# Editing a nanobody against dihydroneopterin aldolase

The target is dihydroneopterin aldolase from Euryarchaeota.

Target sequence: MITDRERAAFEAGIKLGALYHQWVGVPVSRESASSLEKAIENAHIQQPYMTDIAVRLDRELMIPNSFGYSELSGLMLDVELTVRVNEASCHACIAREGEYPMMRIEWIDEDTEIPNP

Starting nanobody, numbered sequentially along the chain: EVQLQASGGGLVQPGGSLRLSCAASGISLSRLIMSWYRQAPGKQREVVATIRPIGITNYQDSVEGRFTISRDMAKNTVYLQMNSLKPEDTAVYFCNANIKARGIADYWGQGTQVTVSS

Predicted complex (target, then binder):
């Protein structure tokens, strides 16, 4: 029996991988970064099970080539997203750990596990 | 139980600065989307700035470049540094905590008044 928590984790992994491979390599500059961040967020929030996404590109890594732009690298990506399957939610991210763009699950929970105010 | 205590408001002249603080208890900031909202008289409450669990921030266009949201994880506290204040920034400011990953409604602190006038 596949649980909703397991399904949420699986979907989160699919969403992170899709985002990474769709956008790594795209031309970017410090001037275009804000527009690109919103474009990535808007494109991915439409996917099934997505409930939240935030994307930031590290401008300090945007070193222009001879044509004045950079190629978006995995190290530039800071991503937080949440997917939800029924009452289970998976919060996952892409974040730089040393010289590696690590993808990981931050936590998985269900609605009944949230502390009351 | 999650509780939020906001402070730091006051009266300030145009061009001045204030720093708002919001201390959270009952849950770690590492699992919260923290936001500052404001509500001017006769207006709806609007989001001003947000900081997410891994540190991604977002700002309302009208305050970007002037306001900075930050946090101190050791004190479990979120800040809003407000620079170059304008009369239009006059409002009651509220801090908010949200755990969207769980589908639960927001937690709200009490408001703190910010007044910008000559």
């Amino acid at each position: 029996m596949i649980t909703d928590r397991e399904r949420a984790a699986f979907e989160a992994g699919i969403k992170l991988g899709a985002l990474y491979h769709q956008w790594v390599g795209v031309p970017v500059s410090r001037e275009s970064a804000s527009s690109l961040e919103k474009a990535i967020e808007n494109a991915h929030i439409q996917q099934p099970y997505m409930t939240d996404i935030a994307v930031r590109l590290d401008r300090e890594l945007m070193i222009p080539n001879s044509f004045g732009y950079s190629e978006l690298s995995g190290l530039m990506l800071d991503v937080e997203l949440t997917v939800r399957v029924n009452e289970a939610s998976c919060h996952a991210c892409i974040a730089r750990e040393g010289e590696y763009p690590m993808m990981r699950i931050e936590w998985i929970d269900e609605d009944t596990e949230i502390p009351n105010p | 139980e999650v509780q939020l205590q906001a402070s730091g408001g006051g009266l300030v002249q145009p061009g001045g600065s204030l720093r708002l603080s919001c201390a959270a208890s009952g849950i770690s900031l590492s699992r919260l989307i923290m936001s500052w909202y404001r509500q001017a008289p006769g207006k709806q409450r609007e989001v001003v700035a947000t900081i997410r669990p891994i540190g991604i921030t977002n700002y309302q266009d009208s305050v970007e470049g002037r306001f900075t949201i930050s946090r101190d994880m050791a004190k479990n506290t979120v800040y809003l540094q407000m620079n170059s204040l304008k009369p239009e920034d006059t409002a009651v400011y509220f801090c908010n905590a949200n755990i969207k990953a769980r589908g639960i409604a927001d937690y709200w602190g009490q408001g703190t008044q910010v007044t910008v006038s000559s």

All structures and binding outcomes here are computed predictions, and none was measured in an experiment.

## I54→K

The binder's I54, in CDR2, lay against the target's E80 and C93 and made a backbone hydrogen bond to E80. With lysine there, the variant was a better predicted binder and became the best design so far.

K54 kept the hydrogen bond and added a salt bridge to the target's E106, probably because a long, positive side chain suits this acidic patch. The binder's G55 and I56 gained backbone hydrogen bonds to E80, and its P53 met the target's H91, although its R102 lost a salt bridge to the target's D109.

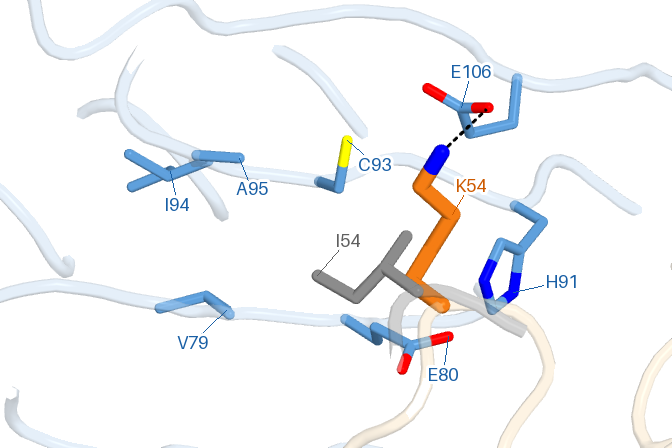
I54→K near the target's E80, C93 and E106, with the old side chain gray, the new one orange and target residues blue. These views use one predicted model apiece and draw its polar contacts as dashes; the text counts only contacts that most of the models share.

## K54→P

Proline next replaced the new lysine, which engaged the target's E80 and E106. The result was a far poorer predicted binder that could not be placed reliably on the target. Proline has no charge or backbone NH and restricts the loop's shape, any of which could have upset the pairing with E80 and E106.

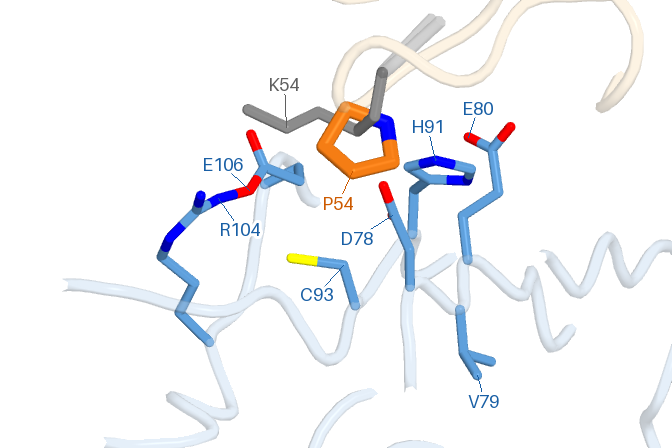
K54→P near the target's E80 and E106.

## R31→F

In CDR1, the binder's R31 rested on the target's W107 and formed a salt bridge with its D109. Phenylalanine made a much poorer predicted binder, with no dependable bound structure. An aromatic ring might stack on tryptophan, but it cannot pair with aspartate, which may explain the loss.

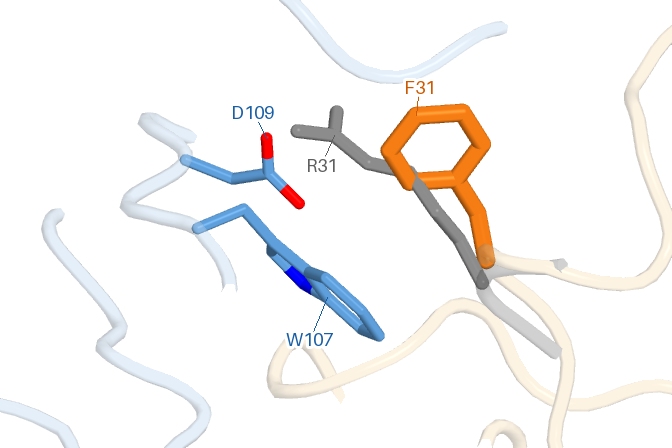
R31→F laid onto the earlier design's pose, beside the target's W107 and D109.

## I56→R

The binder's I56, in CDR2, covered the target's A54, D78, V79 and E80, with a backbone hydrogen bond to E80. Despite the acids nearby, the arginine variant was a far poorer predicted binder, and its position on the target was uncertain. The site probably favors compact, nonpolar packing, and the target's own R56 may repel another positive charge.

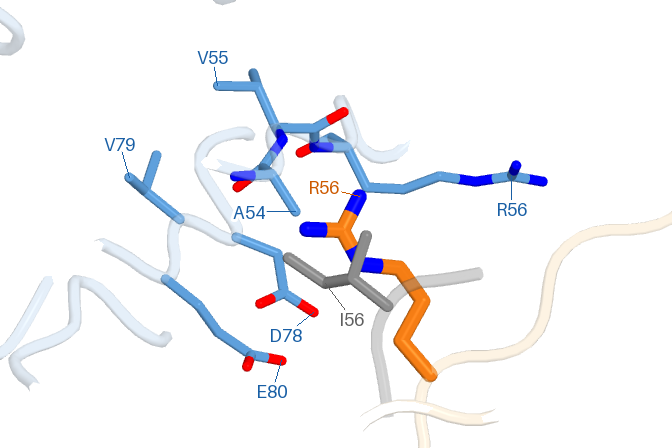
I56→R among the target's A54, R56, D78, V79 and E80.

## A105→V

The binder's A105, in CDR3, only grazed the target's P117. Valine gave neither a better nor a poorer predicted binder, so alanine stayed. The larger side chain made fuller contact with P117, while the binder's R102 lost a backbone hydrogen bond to the target's R84. Extra packing at the target's tip seemed to add little.

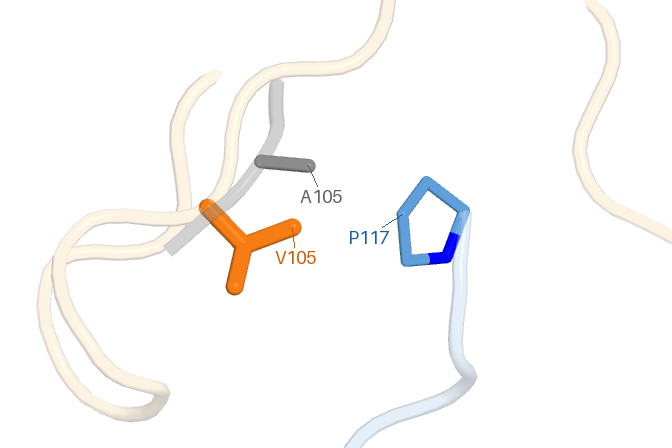
A105→V beside the target's P117.

## P53→V

The binder's P53, in CDR2, sat against the rings of the target's H91 and W107. Valine, though similar in size, produced a much poorer predicted binder with no trustworthy placement. This suggests that proline's ring, or the bend it holds in the loop, mattered more than nonpolar bulk.

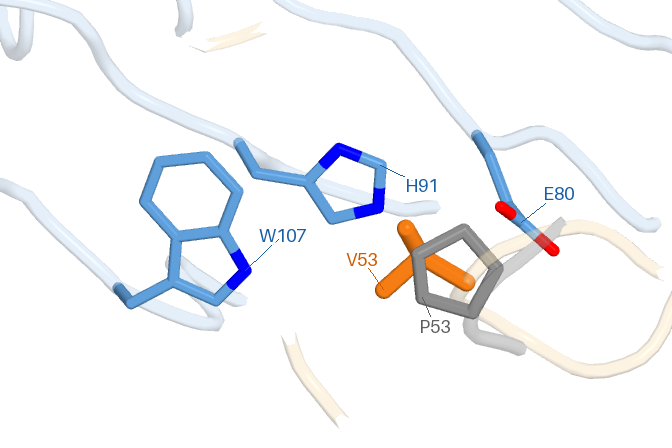
P53→V near the target's H91 and W107.

## R52→H

The binder's R52, also in CDR2, formed a salt bridge with the target's D52 and touched its A54. A far poorer predicted binder resulted from the change to histidine, and no convincing complex emerged. Shorter and mostly uncharged, histidine probably could not maintain the salt bridge.

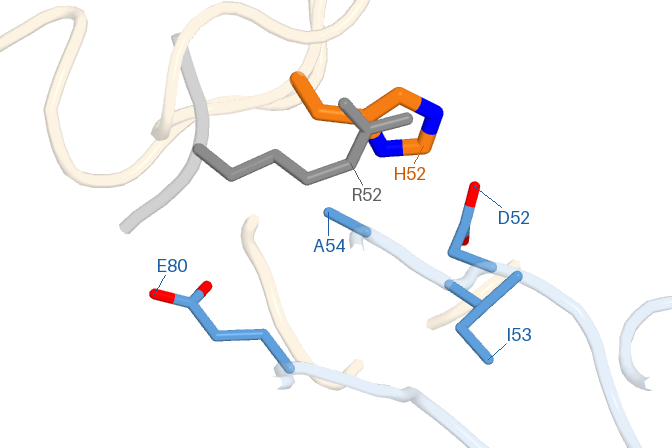
R52→H near the target's D52 and A54.

## P53→L

Leucine was then tried in place of the proline that met the target's H91 and W107. This variant was also a much poorer predicted binder, without a reliable pose. A longer nonpolar side chain did not help, again pointing to proline's particular shape.

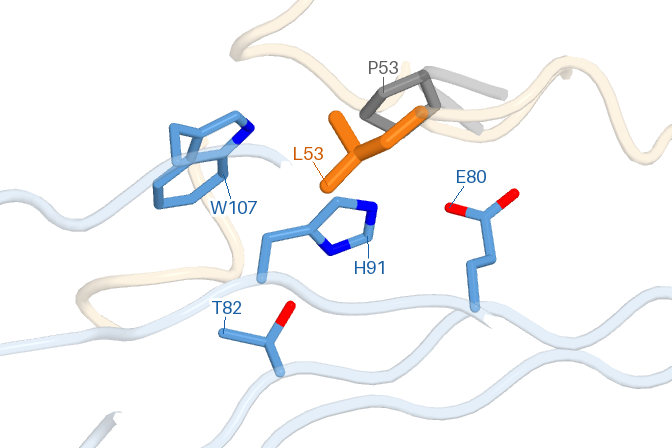
P53→L near the target's E80, H91 and W107.

## Y107→F

The binder's Y107, in CDR3, hydrogen-bonded to the backbone of the target's P115 and leaned on its N116 and P117. The phenylalanine variant was about as good a predicted binder, and tyrosine was retained. The ring still met N116 and P117, so the lost hydroxyl and its hydrogen bond appeared dispensable.

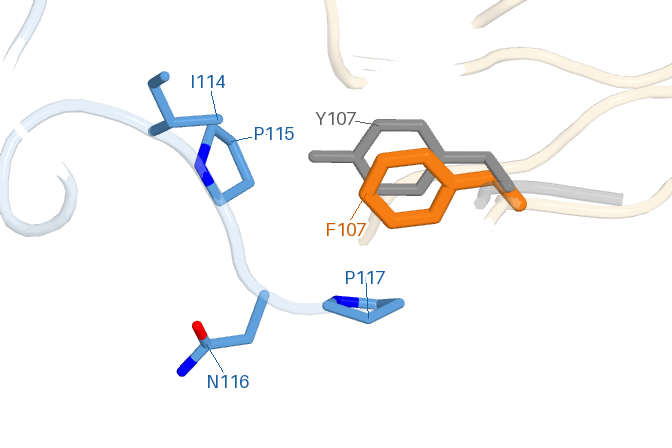
Y107→F along the target's P115, N116 and P117.

## R31→D

This edit reversed the charge of the binder's R31, the partner of the target's W107 and D109. It yielded a far poorer predicted binder whose docking remained unresolved. Aspartate would be expected to repel D109 and cover little of W107. As with phenylalanine, the missing positive charge was a likely cause.

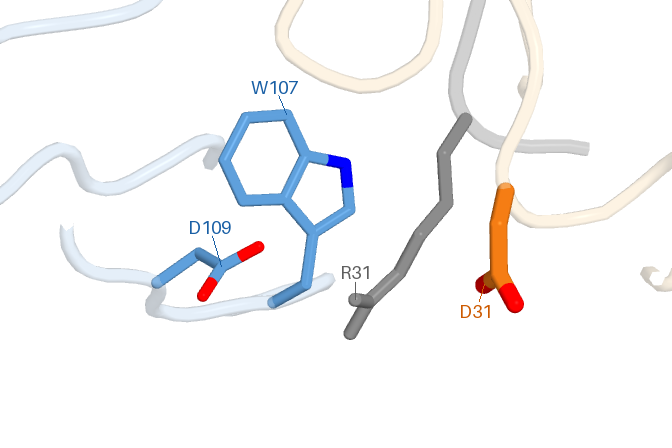
R31→D beside the target's W107 and D109.

## N58→K

The binder's N58, in CDR2, made only glancing contact with the target's E41 and A54. Lysine made the variant a better predicted binder, and this became the best design so far, carrying both K54 and K58.

K58 formed salt bridges with E37 and E41 on a target helix and hydrogen-bonded to the backbone of the target's V55. The binder's K100 also gained a backbone hydrogen bond to the target's T51. Lysine's length and charge probably let it use acids that asparagine could hardly reach.

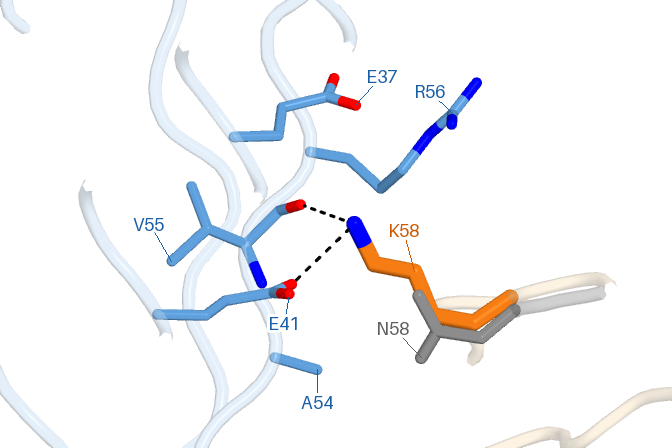
N58→K near the target's E37, E41 and V55.

## K54→I

With K58 in place, the binder's K54, which paired with the target's E106, was returned to isoleucine. The reversion was a much poorer predicted binder than the best design so far.

I54 kept the backbone hydrogen bond to the target's E80 and touched C93 and E106, but formed no salt bridge. The binder's I27, I33 and P53 also lost contacts. K58 apparently could not make up for the missing charge at position 54.

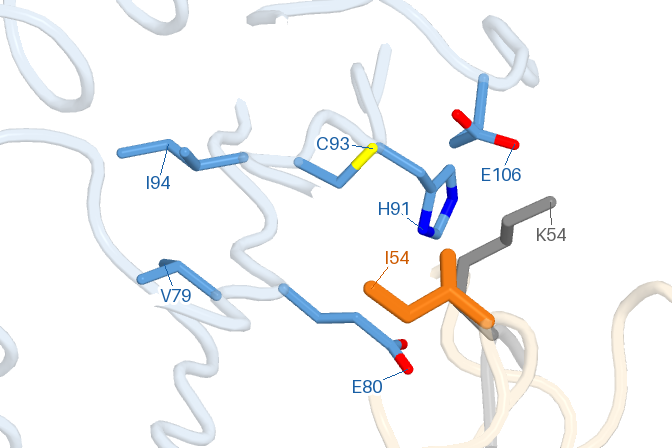
K54→I near the target's E80, C93 and E106.

## K58→S

Serine replaced the binder's K58, which linked to the target's E37, E41 and V55. The variant was a poorer predicted binder. S58 merely brushed the target's A54, and the binder's CDR3 traded some contacts for others. A short, neutral side chain could not bridge to the helix's acids, the likeliest reason for the drop.

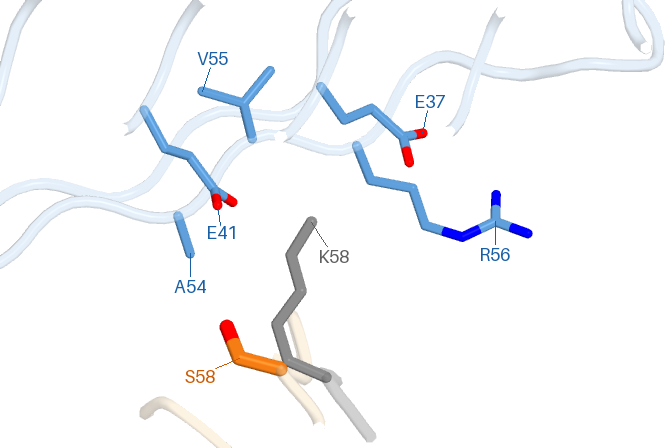
K58→S near the target's E37, E41 and A54.

## R52→I

The binder's R52, salt-bridged to the target's D52 and touching its A54, was changed to isoleucine. That left a far poorer predicted binder with no credible pose. Together with histidine, the result suggested that this position needs arginine's reach and charge.

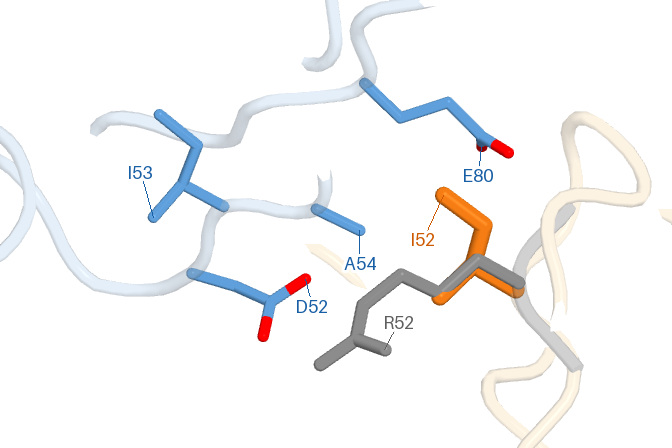
R52→I laid onto the earlier design's pose, near the target's D52 and A54.

## K58→Y

Tyrosine was tried in place of the lysine that paired with the target's E37 and E41. It gave a much poorer predicted binder. Y58 hydrogen-bonded to E41 and lay against the target's A54, but the salt bridges were gone, and the binder's I27, I33 and P53 lost contacts. Beyond removing the charge, the bulky ring may have shifted the nanobody's seating.

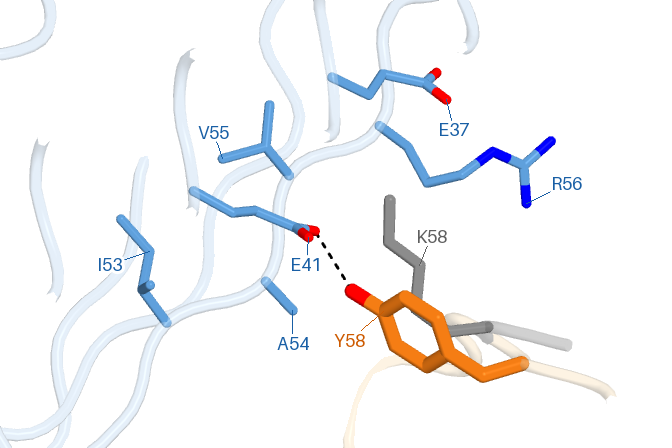
K58→Y near the target's E37, E41 and A54.

## K54→F

The binder's K54, in contact with the target's E80 and E106, became phenylalanine. This too was a far poorer predicted binder. The ring spread across the target's E80, C93, E106 and W107, but the salt bridge to E106 disappeared, as did the one between the binder's R31 and the target's D109. Broader packing seemed no substitute for charge.

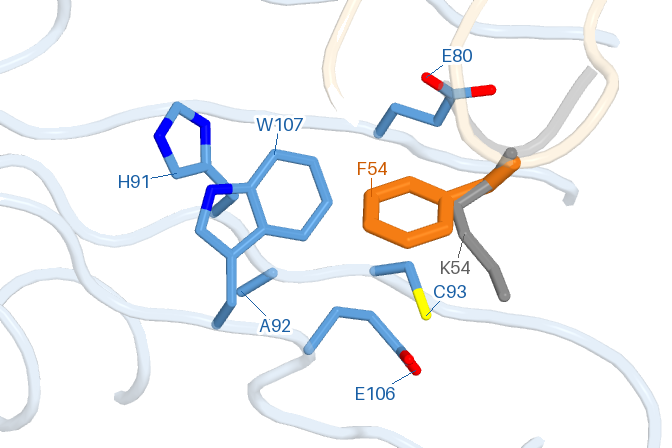
K54→F among the target's E80, C93, E106 and W107.

## P53→Y

Tyrosine took the place of the binder's P53, next to the target's H91 and W107. The outcome was a much poorer predicted binder. Y53 left those rings to touch the target's E80 and hydrogen-bond to its T82, while the binder's I33, A101 and R102 lost contacts. Like valine and leucine, it probably could not reproduce proline's fit.

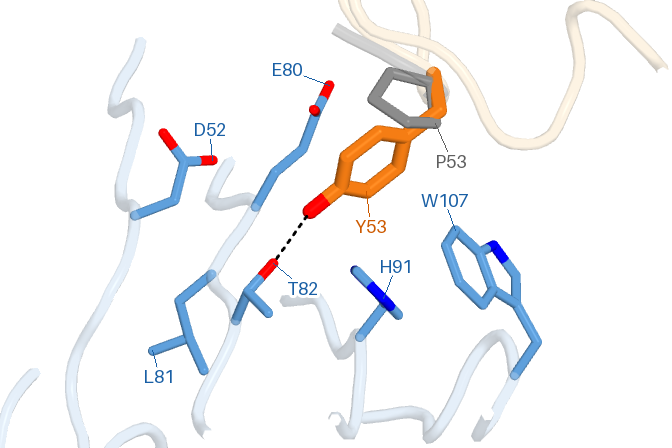
P53→Y near the target's E80, T82, H91 and W107.

## K54→R

Arginine replaced the binder's K54, the salt-bridge partner of the target's E106. The variant was a comparable predicted binder, and lysine stayed. R54 kept that bridge and added one to the target's D78, while the binder's G55 and K100 lost backbone hydrogen bonds. Either long, positive side chain appeared to serve here.

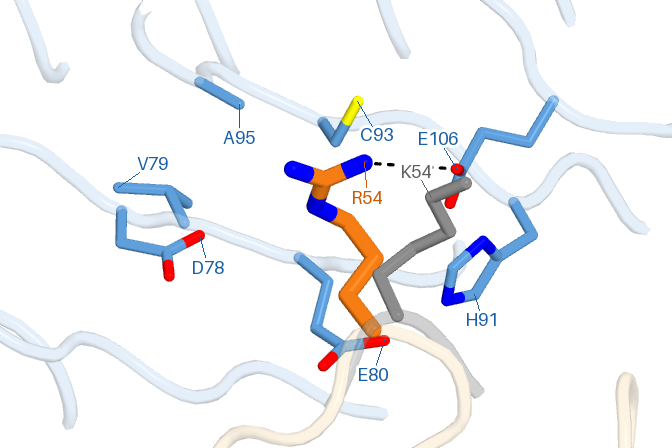
K54→R near the target's D78, E80 and E106.

## T57→I

The binder's T57, in CDR2, had no consistent contact with the target. Isoleucine made an essentially unchanged predicted binder and was not carried forward. I57 gained a backbone hydrogen bond to the target's R56, but its side chain found no partner, which may explain the lack of effect.

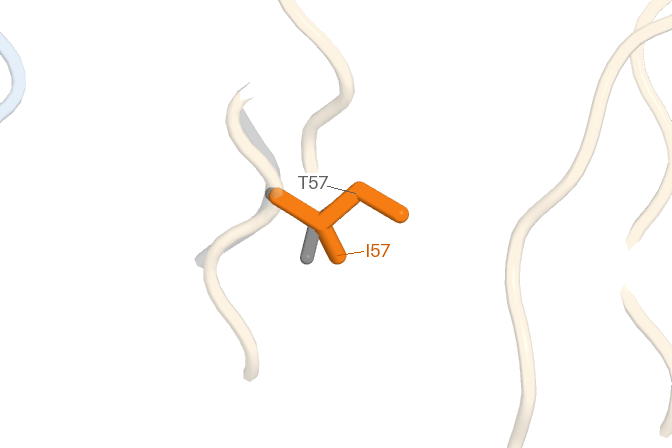
T57→I, with no target residue close enough to be drawn.

## The final design: I54→K + N58→K

The best design overall carried lysines at positions 54 and 58. It was a far better predicted binder than the starting nanobody, though its modelled interface was only moderately confident.

Final sequence: EVQLQASGGGLVQPGGSLRLSCAASGISLSRLIMSWYRQAPGKQREVVATIRPKGITKYQDSVEGRFTISRDMAKNTVYLQMNSLKPEDTAVYFCNANIKARGIADYWGQGTQVTVSS

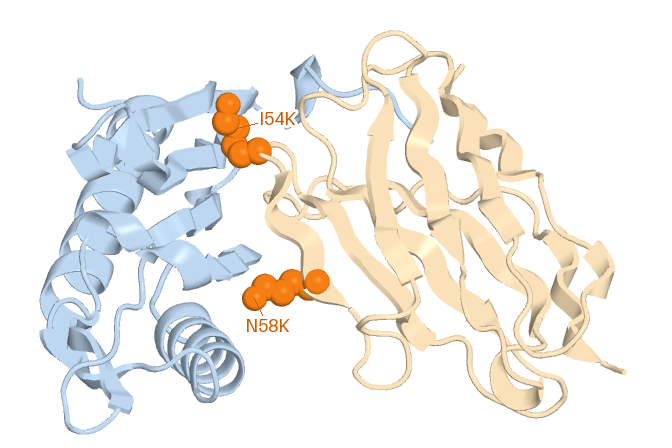
The whole final complex, with the target pale blue, the binder pale orange and the side chains that differ from the start as orange spheres.

## What this target wants from a binder

The predictions favored long, positive side chains facing the target's acids. These were the binder's R31 at D109, R52 at D52, lysine or arginine at position 54 near E106, and K58 at E37 and E41. Every neutral or acidic replacement tried for these residues gave a poorer predicted binder, even when it added packing.

Shape appeared to matter between those charges. The predictions favored the binder's P53 against the target's H91 and W107, and its I56 against A54 and D78 to E80, with the backbone of binder positions 54 to 56 hydrogen-bonding to E80. They argued against replacing P53, putting proline at 54 or putting arginine at 56.

The binder's CDR3 also contributed modelled contacts, notably R102 with the target's D109 and D111, though that residue was never edited. Modest changes at binder positions 57, 105 and 107 made little predicted difference. Overall, the predictions favored preserving the shape of CDR2 and adding positive charge only where it could reach an acidic partner.